User: How does this starting nanobody sit on its target, a bacterial TIGR03618 family F420-dependent PPOX class oxidoreductase?

Target: MKTQIPDSVKPWFDAPEFATIATMLPDGQPHLSVVWVERDGDELLVSTVKGRRKHLNIEKNSKVTLLVYPKEAPYSYVEVRGTATMTEEGGRELIDRAAKAYMDLDRYPMDDGTDNVRVVVRITPKKIVTLLR

Starting nanobody: EVQLVESGGGVVQPGGSLRLSCAASGFIFRWIVMYWYRQAAGIERELIASIEIDGGTDYVDSVKGRFTISRDNSENTMYLQMNSLRAEDTGLYYCAAGDPLDDSPHAAYWGQGTLVTVSS

Co-folded model of the target and the binder:
Amino acid sequence: MKTQIPDSVKPWFDAPEFATIATMLPDGQPHLSVVWVERDGDELLVSTVKGRRKHLNIEKNSKVTLLVYPKEAPYSYVEVRGTATMTEEGGRELIDRAAKAYMDLDRYPMDDGTDNVRVVVRITPKKIVTLLR
Amino acid sequence: EVQLVESGGGVVQPGGSLRLSCAASGFIFRWIVMYWYRQAAGIERELIASIEIDGGTDYVDSVKGRFTISRDNSENTMYLQMNSLRAEDTGLYYCAAGDPLDDSPHAAYWGQGTLVTVSS
């Protein structure tokens, strides 16, 4: 049975809110970073670049956890525990859509002039924990 | 397109002062962590100062108390005020910017550099 994002929290992923993603370092310590997130139905998309820490971590361990909360009411949050797959296909398009959503830019400018290879991280939820206050 | 243009370098005597500027364009400056690096001859570039989006600063020990990094978000410009200059401060000074989504923070963009020579 497919794990579904509750309708009550879908707006946080569509608004959008900032998310924190946890990936696992090789020594077992969680690594946390702030990310932009896009919802695709009940799956979540995160942009990264080949060779960055979260990319390397996910290559070795596909288990990820994502935390989202509205900044005005931080005791209300959703935790998404899931597994990630990665592809380069659509990577430029994803970061540009996210730049529009988060910064109101038609194109993400910080890749220009770099050798960055954009990677789509697709998170399939396995367990969702909500705390709504 | 992202551009970083340094200016203000020159020749100065030991104990003197210089003010470097970095004009930035092609991105939303107020959302970007900015850096100053320097490179002496035969040495790797070294990070010497950083300034966060909220104005928080950090410095390498060799420049603390002598150099001040600052930013003017309305002018899209970063500055480095260098006081009490020493011969070992001679080098090429680079303005740099990071990608705010990079979880392994390092400079992603570099200016061409401005030369500072401290000579007696």

Advisor: All structures and binding effects here are computed predictions, not measurements. Numbering runs sequentially along each chain and follows no antibody scheme.

The binder's CDR1 supplies hydrophobic contacts: F27 and I32 rest on target M110, I28 on target L105, and W31 on target M103.

CDR3 brings acidic side chains to a basic patch. Its D99 forms salt bridges with target R52 and R118, hydrogen-bonds to Y108 and touches M110, though it lies near the like-charged D111. Binder D102 also pairs with R52. Binder D103 lies against target H31, hydrogen-bonds to the backbone of the helical residues R53 and K54, and forms a salt bridge with K54. Binder L101 meets target W36 and Y108 and makes a backbone hydrogen bond to R52, while binder Y109 lies along target loop residues M110, D112 and T114.

User: What does W31→Y/D102→A do in the first round?

Advisor: Predicted affinity falls. The pair replaces the tryptophan that covers target M103 and removes a salt bridge to target R52. The variant cannot be placed reliably, so its contacts are unknown, and neither mutation can be blamed individually.

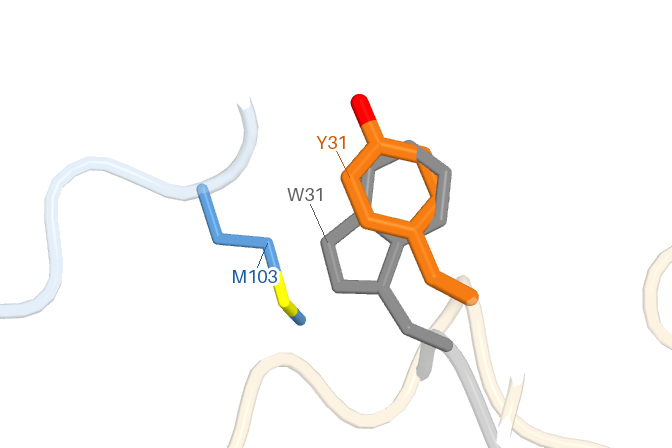
Binder W31→Y beside target M103, with the old side chain gray, the new one orange and target residues blue. Only one of the repeated predictions is pictured each time, with dashes for its possible hydrogen bonds; the text goes by what most predictions agree on, which may be fewer bonds.

User: And F27→I/D103→S?

Advisor: This pair is predicted to be harmful relative to the start. Isoleucine lacks the ring that rests on target M110, and serine lacks the charge that pairs with target K54. Either loss could matter, but there is no trustworthy pose to inspect.

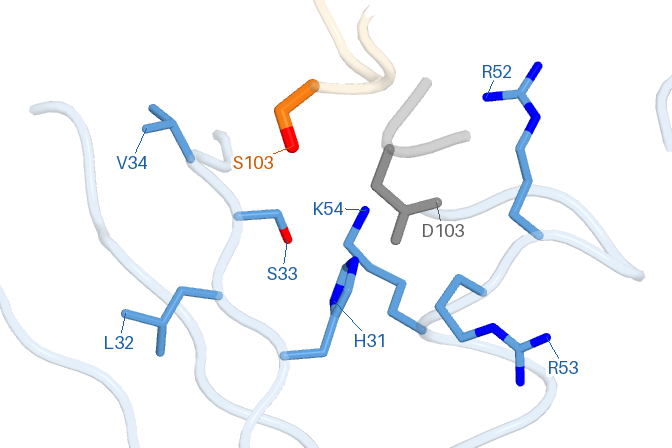
Binder D103→S with target H31, V34, R52, R53, K54 and their neighbors.

User: What about D103→Y alone?

Advisor: It is predicted to be harmless, with no gain, so the start remains the running best. The pose shifts. Tyrosine gives up the salt bridge to target K54, makes a backbone hydrogen bond to that residue, and settles against target V34, bonding backbone to backbone.

Binder E1, V2 and D99 gain packing against target D112, M110 and R52, respectively, while binder L101 loses its contact with W36 and its bond to R52. The gains may offset the losses.

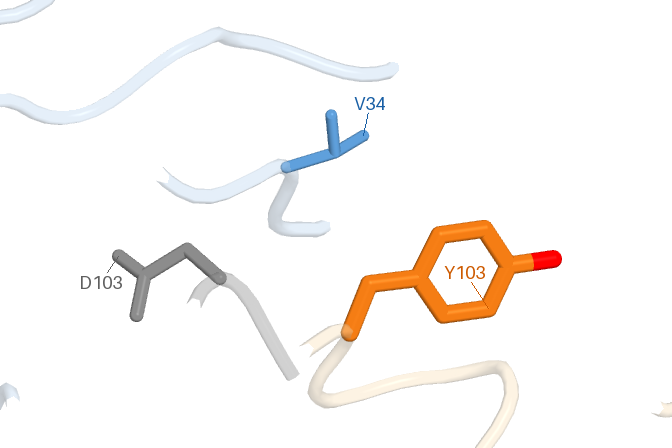
Binder D103→Y near target V34, with the old binder laid onto the new pose.

User: How does I32→F fare?

Advisor: Predicted affinity is about unchanged, and the mutation is not kept. The larger CDR1 side chain reaches target M103 as well as M110, but binder F27 loses its hold on M110. This looks like one hydrophobic contact traded for another.

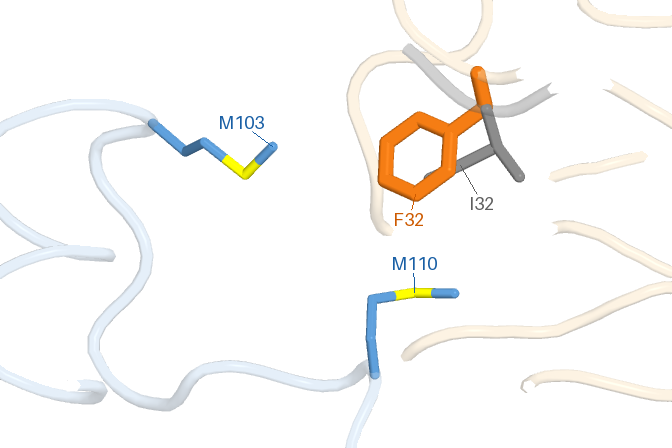
Binder I32→F with target M103 and M110.

User: What happens with D102→A by itself?

Advisor: Predicted affinity falls below that of the start. Alanine cannot form the aspartate's salt bridge with target R52, and no dependable pose emerges. This mutation could account for the first round's result, leaving the effect of W31→Y unknown.

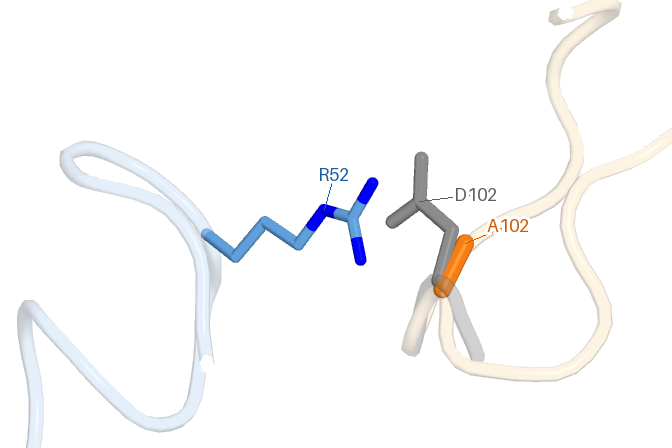
Binder D102→A beside target R52.

User: What comes of S104→E/A108→N?

Advisor: The pair is predicted to be helpful and becomes the running best. In CDR3, binder A108 only grazes target T114, whereas asparagine rests against it and hydrogen-bonds to the backbone of target M110. Binder F27 also gains contact with target P109. At binder position 104, glutamate skims target R53 much as serine does.

The asparagine's amide is a plausible source of the gain, but extra negative charge near a basic patch could contribute too, and this round does not separate them.

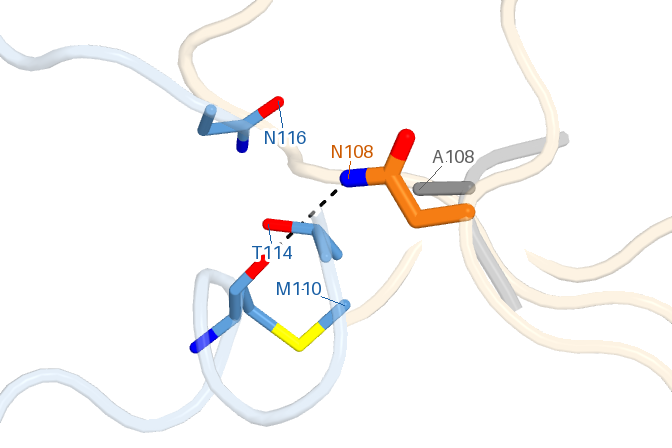
Binder A108→N with target M110, T114 and N116.

User: On that design, what does I28→L/D102→A do?

Advisor: It is predicted to be harmful and is dropped. Leucine in CDR1 keeps the contact with target L105 and adds M103, but alanine scarcely reaches target R52. Whatever the extra packing offers, it apparently does not repay the missing salt bridge.

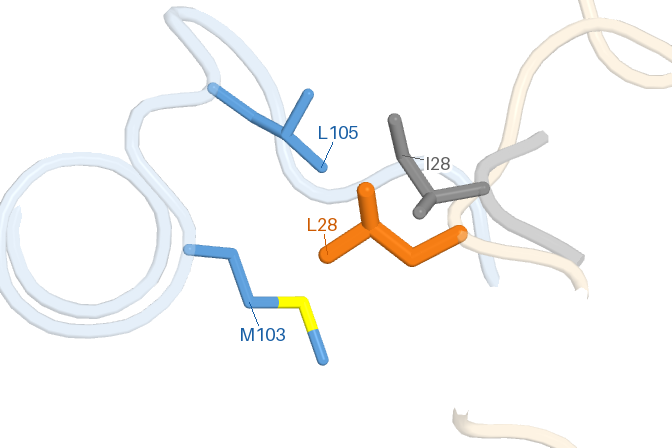
Binder I28→L with target M103 and L105.

User: And P100→A?

Advisor: Predicted affinity holds about level, so the running best stands. This CDR3 proline only brushes target Y108 and M110. Alanine makes no lasting contact, and binder F27 slips off target P109. The proline ring seems to contribute little here.

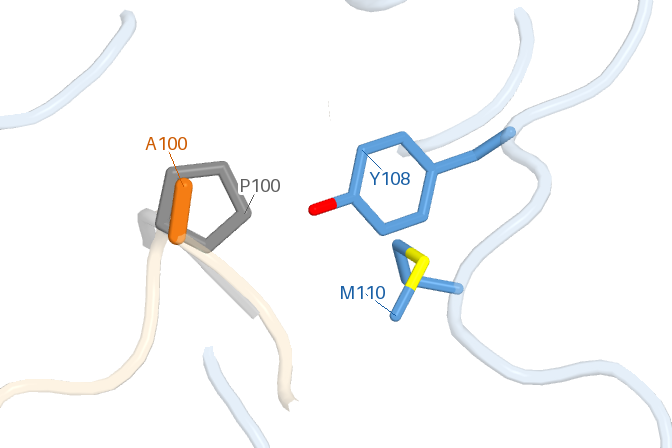
Binder P100→A near target Y108 and M110.

User: How about L101→M/D103→T?

Advisor: Predicted affinity falls, and neither mutation is kept. Methionine retains target Y108 but leaves W36 for I95, A98, Y102 and M103. Threonine touches target V34 and bonds to its backbone, giving up the aspartate's bonds to the R53 and K54 backbone and its salt bridge with K54.

Elsewhere, binder V2, D99 and P100 gain packing, while F27, I28 and D99 part from target P109, L105 and M110, respectively. The new contacts seem a poor exchange for the old, though the cost cannot be assigned to one mutation.

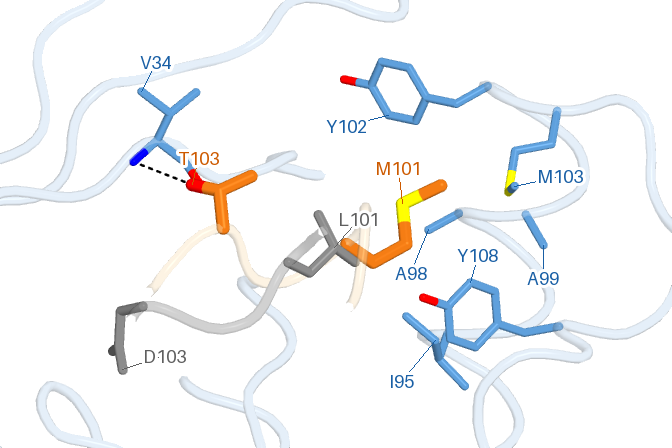
Binder L101→M/D103→T with target V34, I95, A98, A99, Y102, M103 and Y108.

User: What is the result of F27→M/I32→L?

Advisor: Predicted affinity rises, making this the running best. The partners stay the same: binder 27 lies on target P109 and M110, and binder 32 on M110. Binder Y109 even loses its packing against target D112. A better hydrophobic fit around M110 is possible, but the contacts alone do not explain the gain.

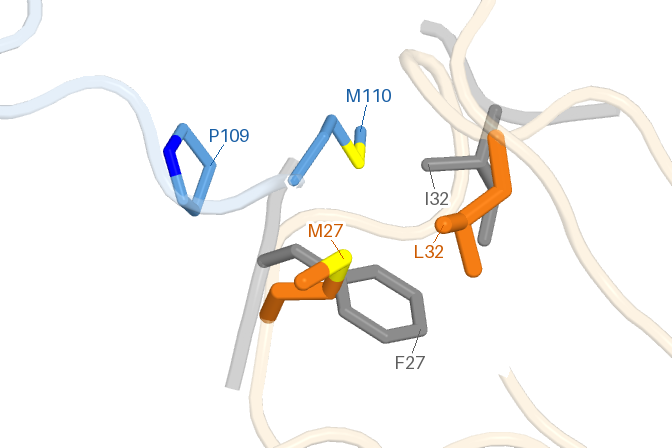
Binder F27→M/I32→L with target P109 and M110.

User: What if M27→F puts the phenylalanine back?

Advisor: The reversal is predicted to be harmless, and M27 stays in the running best. The restored ring has no stable contact with target P109 or M110, and binder N108 loses its bond to the M110 backbone. Since the design does about as well without methionine, L32 is the likelier source of the previous gain.

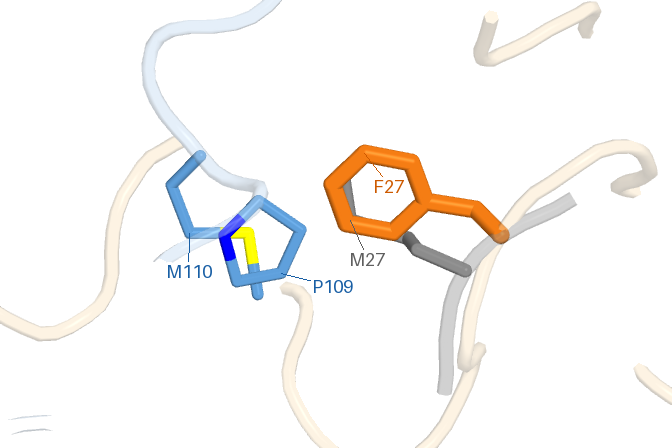
Binder M27→F near target P109 and M110.

User: How does D102→A behave in this background?

Advisor: It is predicted to be harmful here too, so aspartate stays. The short, neutral alanine hardly meets target R52, where aspartate both packs and pairs its charge. The gains elsewhere do not appear to make that interaction dispensable.

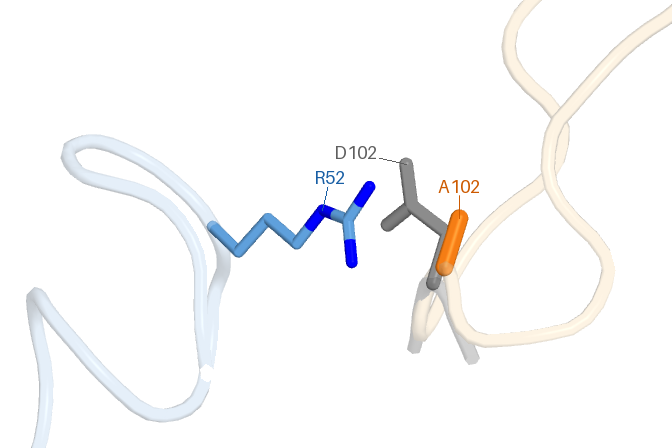
Binder D102→A with target R52.

User: And I28→A?

Advisor: Predicted affinity barely moves, and isoleucine is retained. Trimming this CDR1 side chain removes its contact with target L105 and puts nothing in its place, which suggests that the contact is worth little.

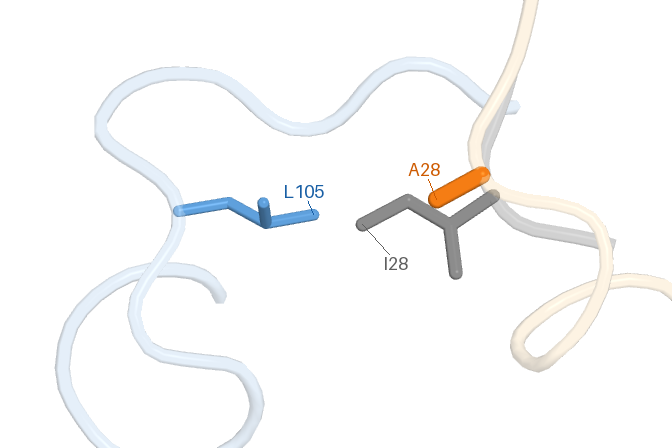
Binder I28→A beside target L105.

User: What does E52→G do?

Advisor: This mutation is predicted to be helpful and joins the running best. Binder position 52 is in CDR2, and neither glutamate nor glycine has a persistent contact with the target, so the contacts offer no explanation. Removing a charge or freeing the backbone might act indirectly, but that is conjecture.

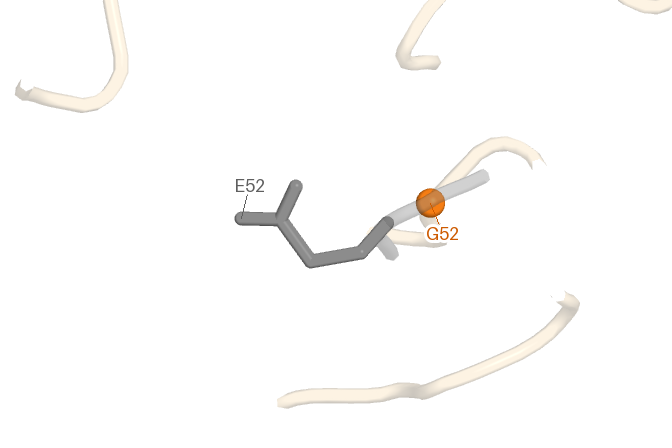
Binder E52→G, with no target residue close enough to be drawn.

User: How does W31→M/Y109→H compare?

Advisor: Predicted affinity falls, and the pair is set aside. Methionine keeps the tryptophan's partners, now target M103 and M110, and adds L105. Binder Y109, in this design, hydrogen-bonds to the backbone of target M110 and D112 and leans on T114, whereas histidine only skirts all three. Losing those bonds is a plausible cause, although the broad tryptophan ring may also be missed.

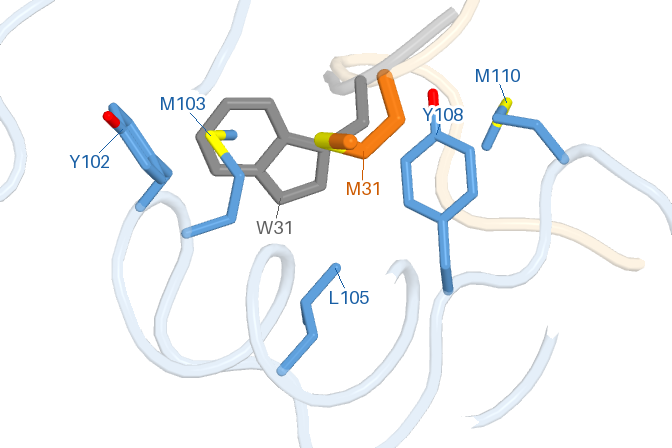
Binder W31→M with target Y102, M103, L105, Y108 and M110.

User: And P100→M?

Advisor: It is predicted to be harmless but brings no advantage, so proline stays. Methionine reaches target W36 and M103, where proline makes only glancing contact with M103, Y108 and M110. With alanine also tolerated, side-chain size seems to matter little at this position.

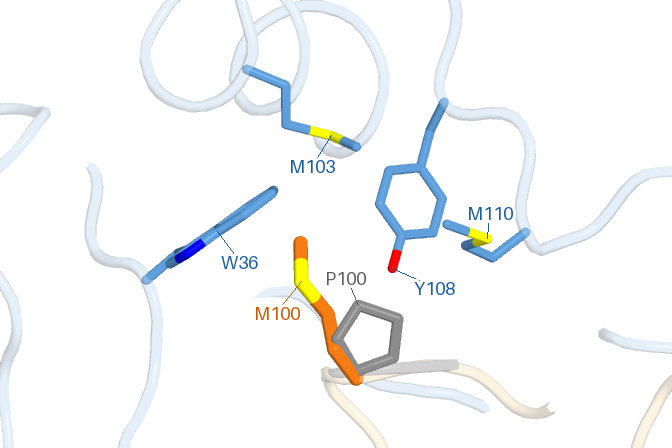
Binder P100→M with target W36, M103, Y108 and M110.

User: Which design is best overall?

Advisor: The one carrying F27→M/I32→L/E52→G/S104→E/A108→N. It is predicted to bind far better than the start, with moderate confidence in its modelled interface.

Its sequence: EVQLVESGGGVVQPGGSLRLSCAASGMIFRWLVMYWYRQAAGIERELIASIGIDGGTDYVDSVKGRFTISRDNSENTMYLQMNSLRAEDTGLYYCAAGDPLDDEPHANYWGQGTLVTVSS

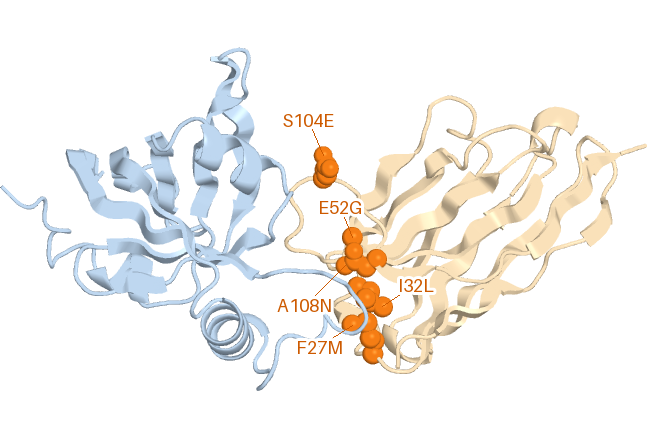
The whole final complex, with the target pale blue, the binder pale orange and side chains that differ from the start as orange spheres.

User: So what does this target want from a binder?

Advisor: The predictions favor an acidic CDR3 facing target R52, K54 and R118. The clearest case is binder D102, paired with R52: every variant with alanine there does worse. Binder D99 bridges R52 and R118, though it is never varied. Binder D103 suits the backbone of target R53 and K54, yet tyrosine is tolerated in a shifted pose.

Along the target loop from M110 to T114, they favor binder N108 and Y109, which hydrogen-bond to its backbone. They also favor hydrophobic cover, with binder L32 on target M110, W31 on M103 and M110, and L101 on W36 and Y108. Glycine is preferred to glutamate at binder 52, for reasons the contacts leave open.

Binder positions 27, 28 and 100 look permissive, and M27 is not among the final design's steady contacts. Beyond D102→A, the predictions advise against F27→I/D103→S, L101→M/D103→T and W31→M/Y109→H, each judged only as a pair. Added hydrophobic contact does not reliably raise predicted affinity, so they favor keeping the salt bridges and backbone hydrogen bonds while adjusting the packing around them.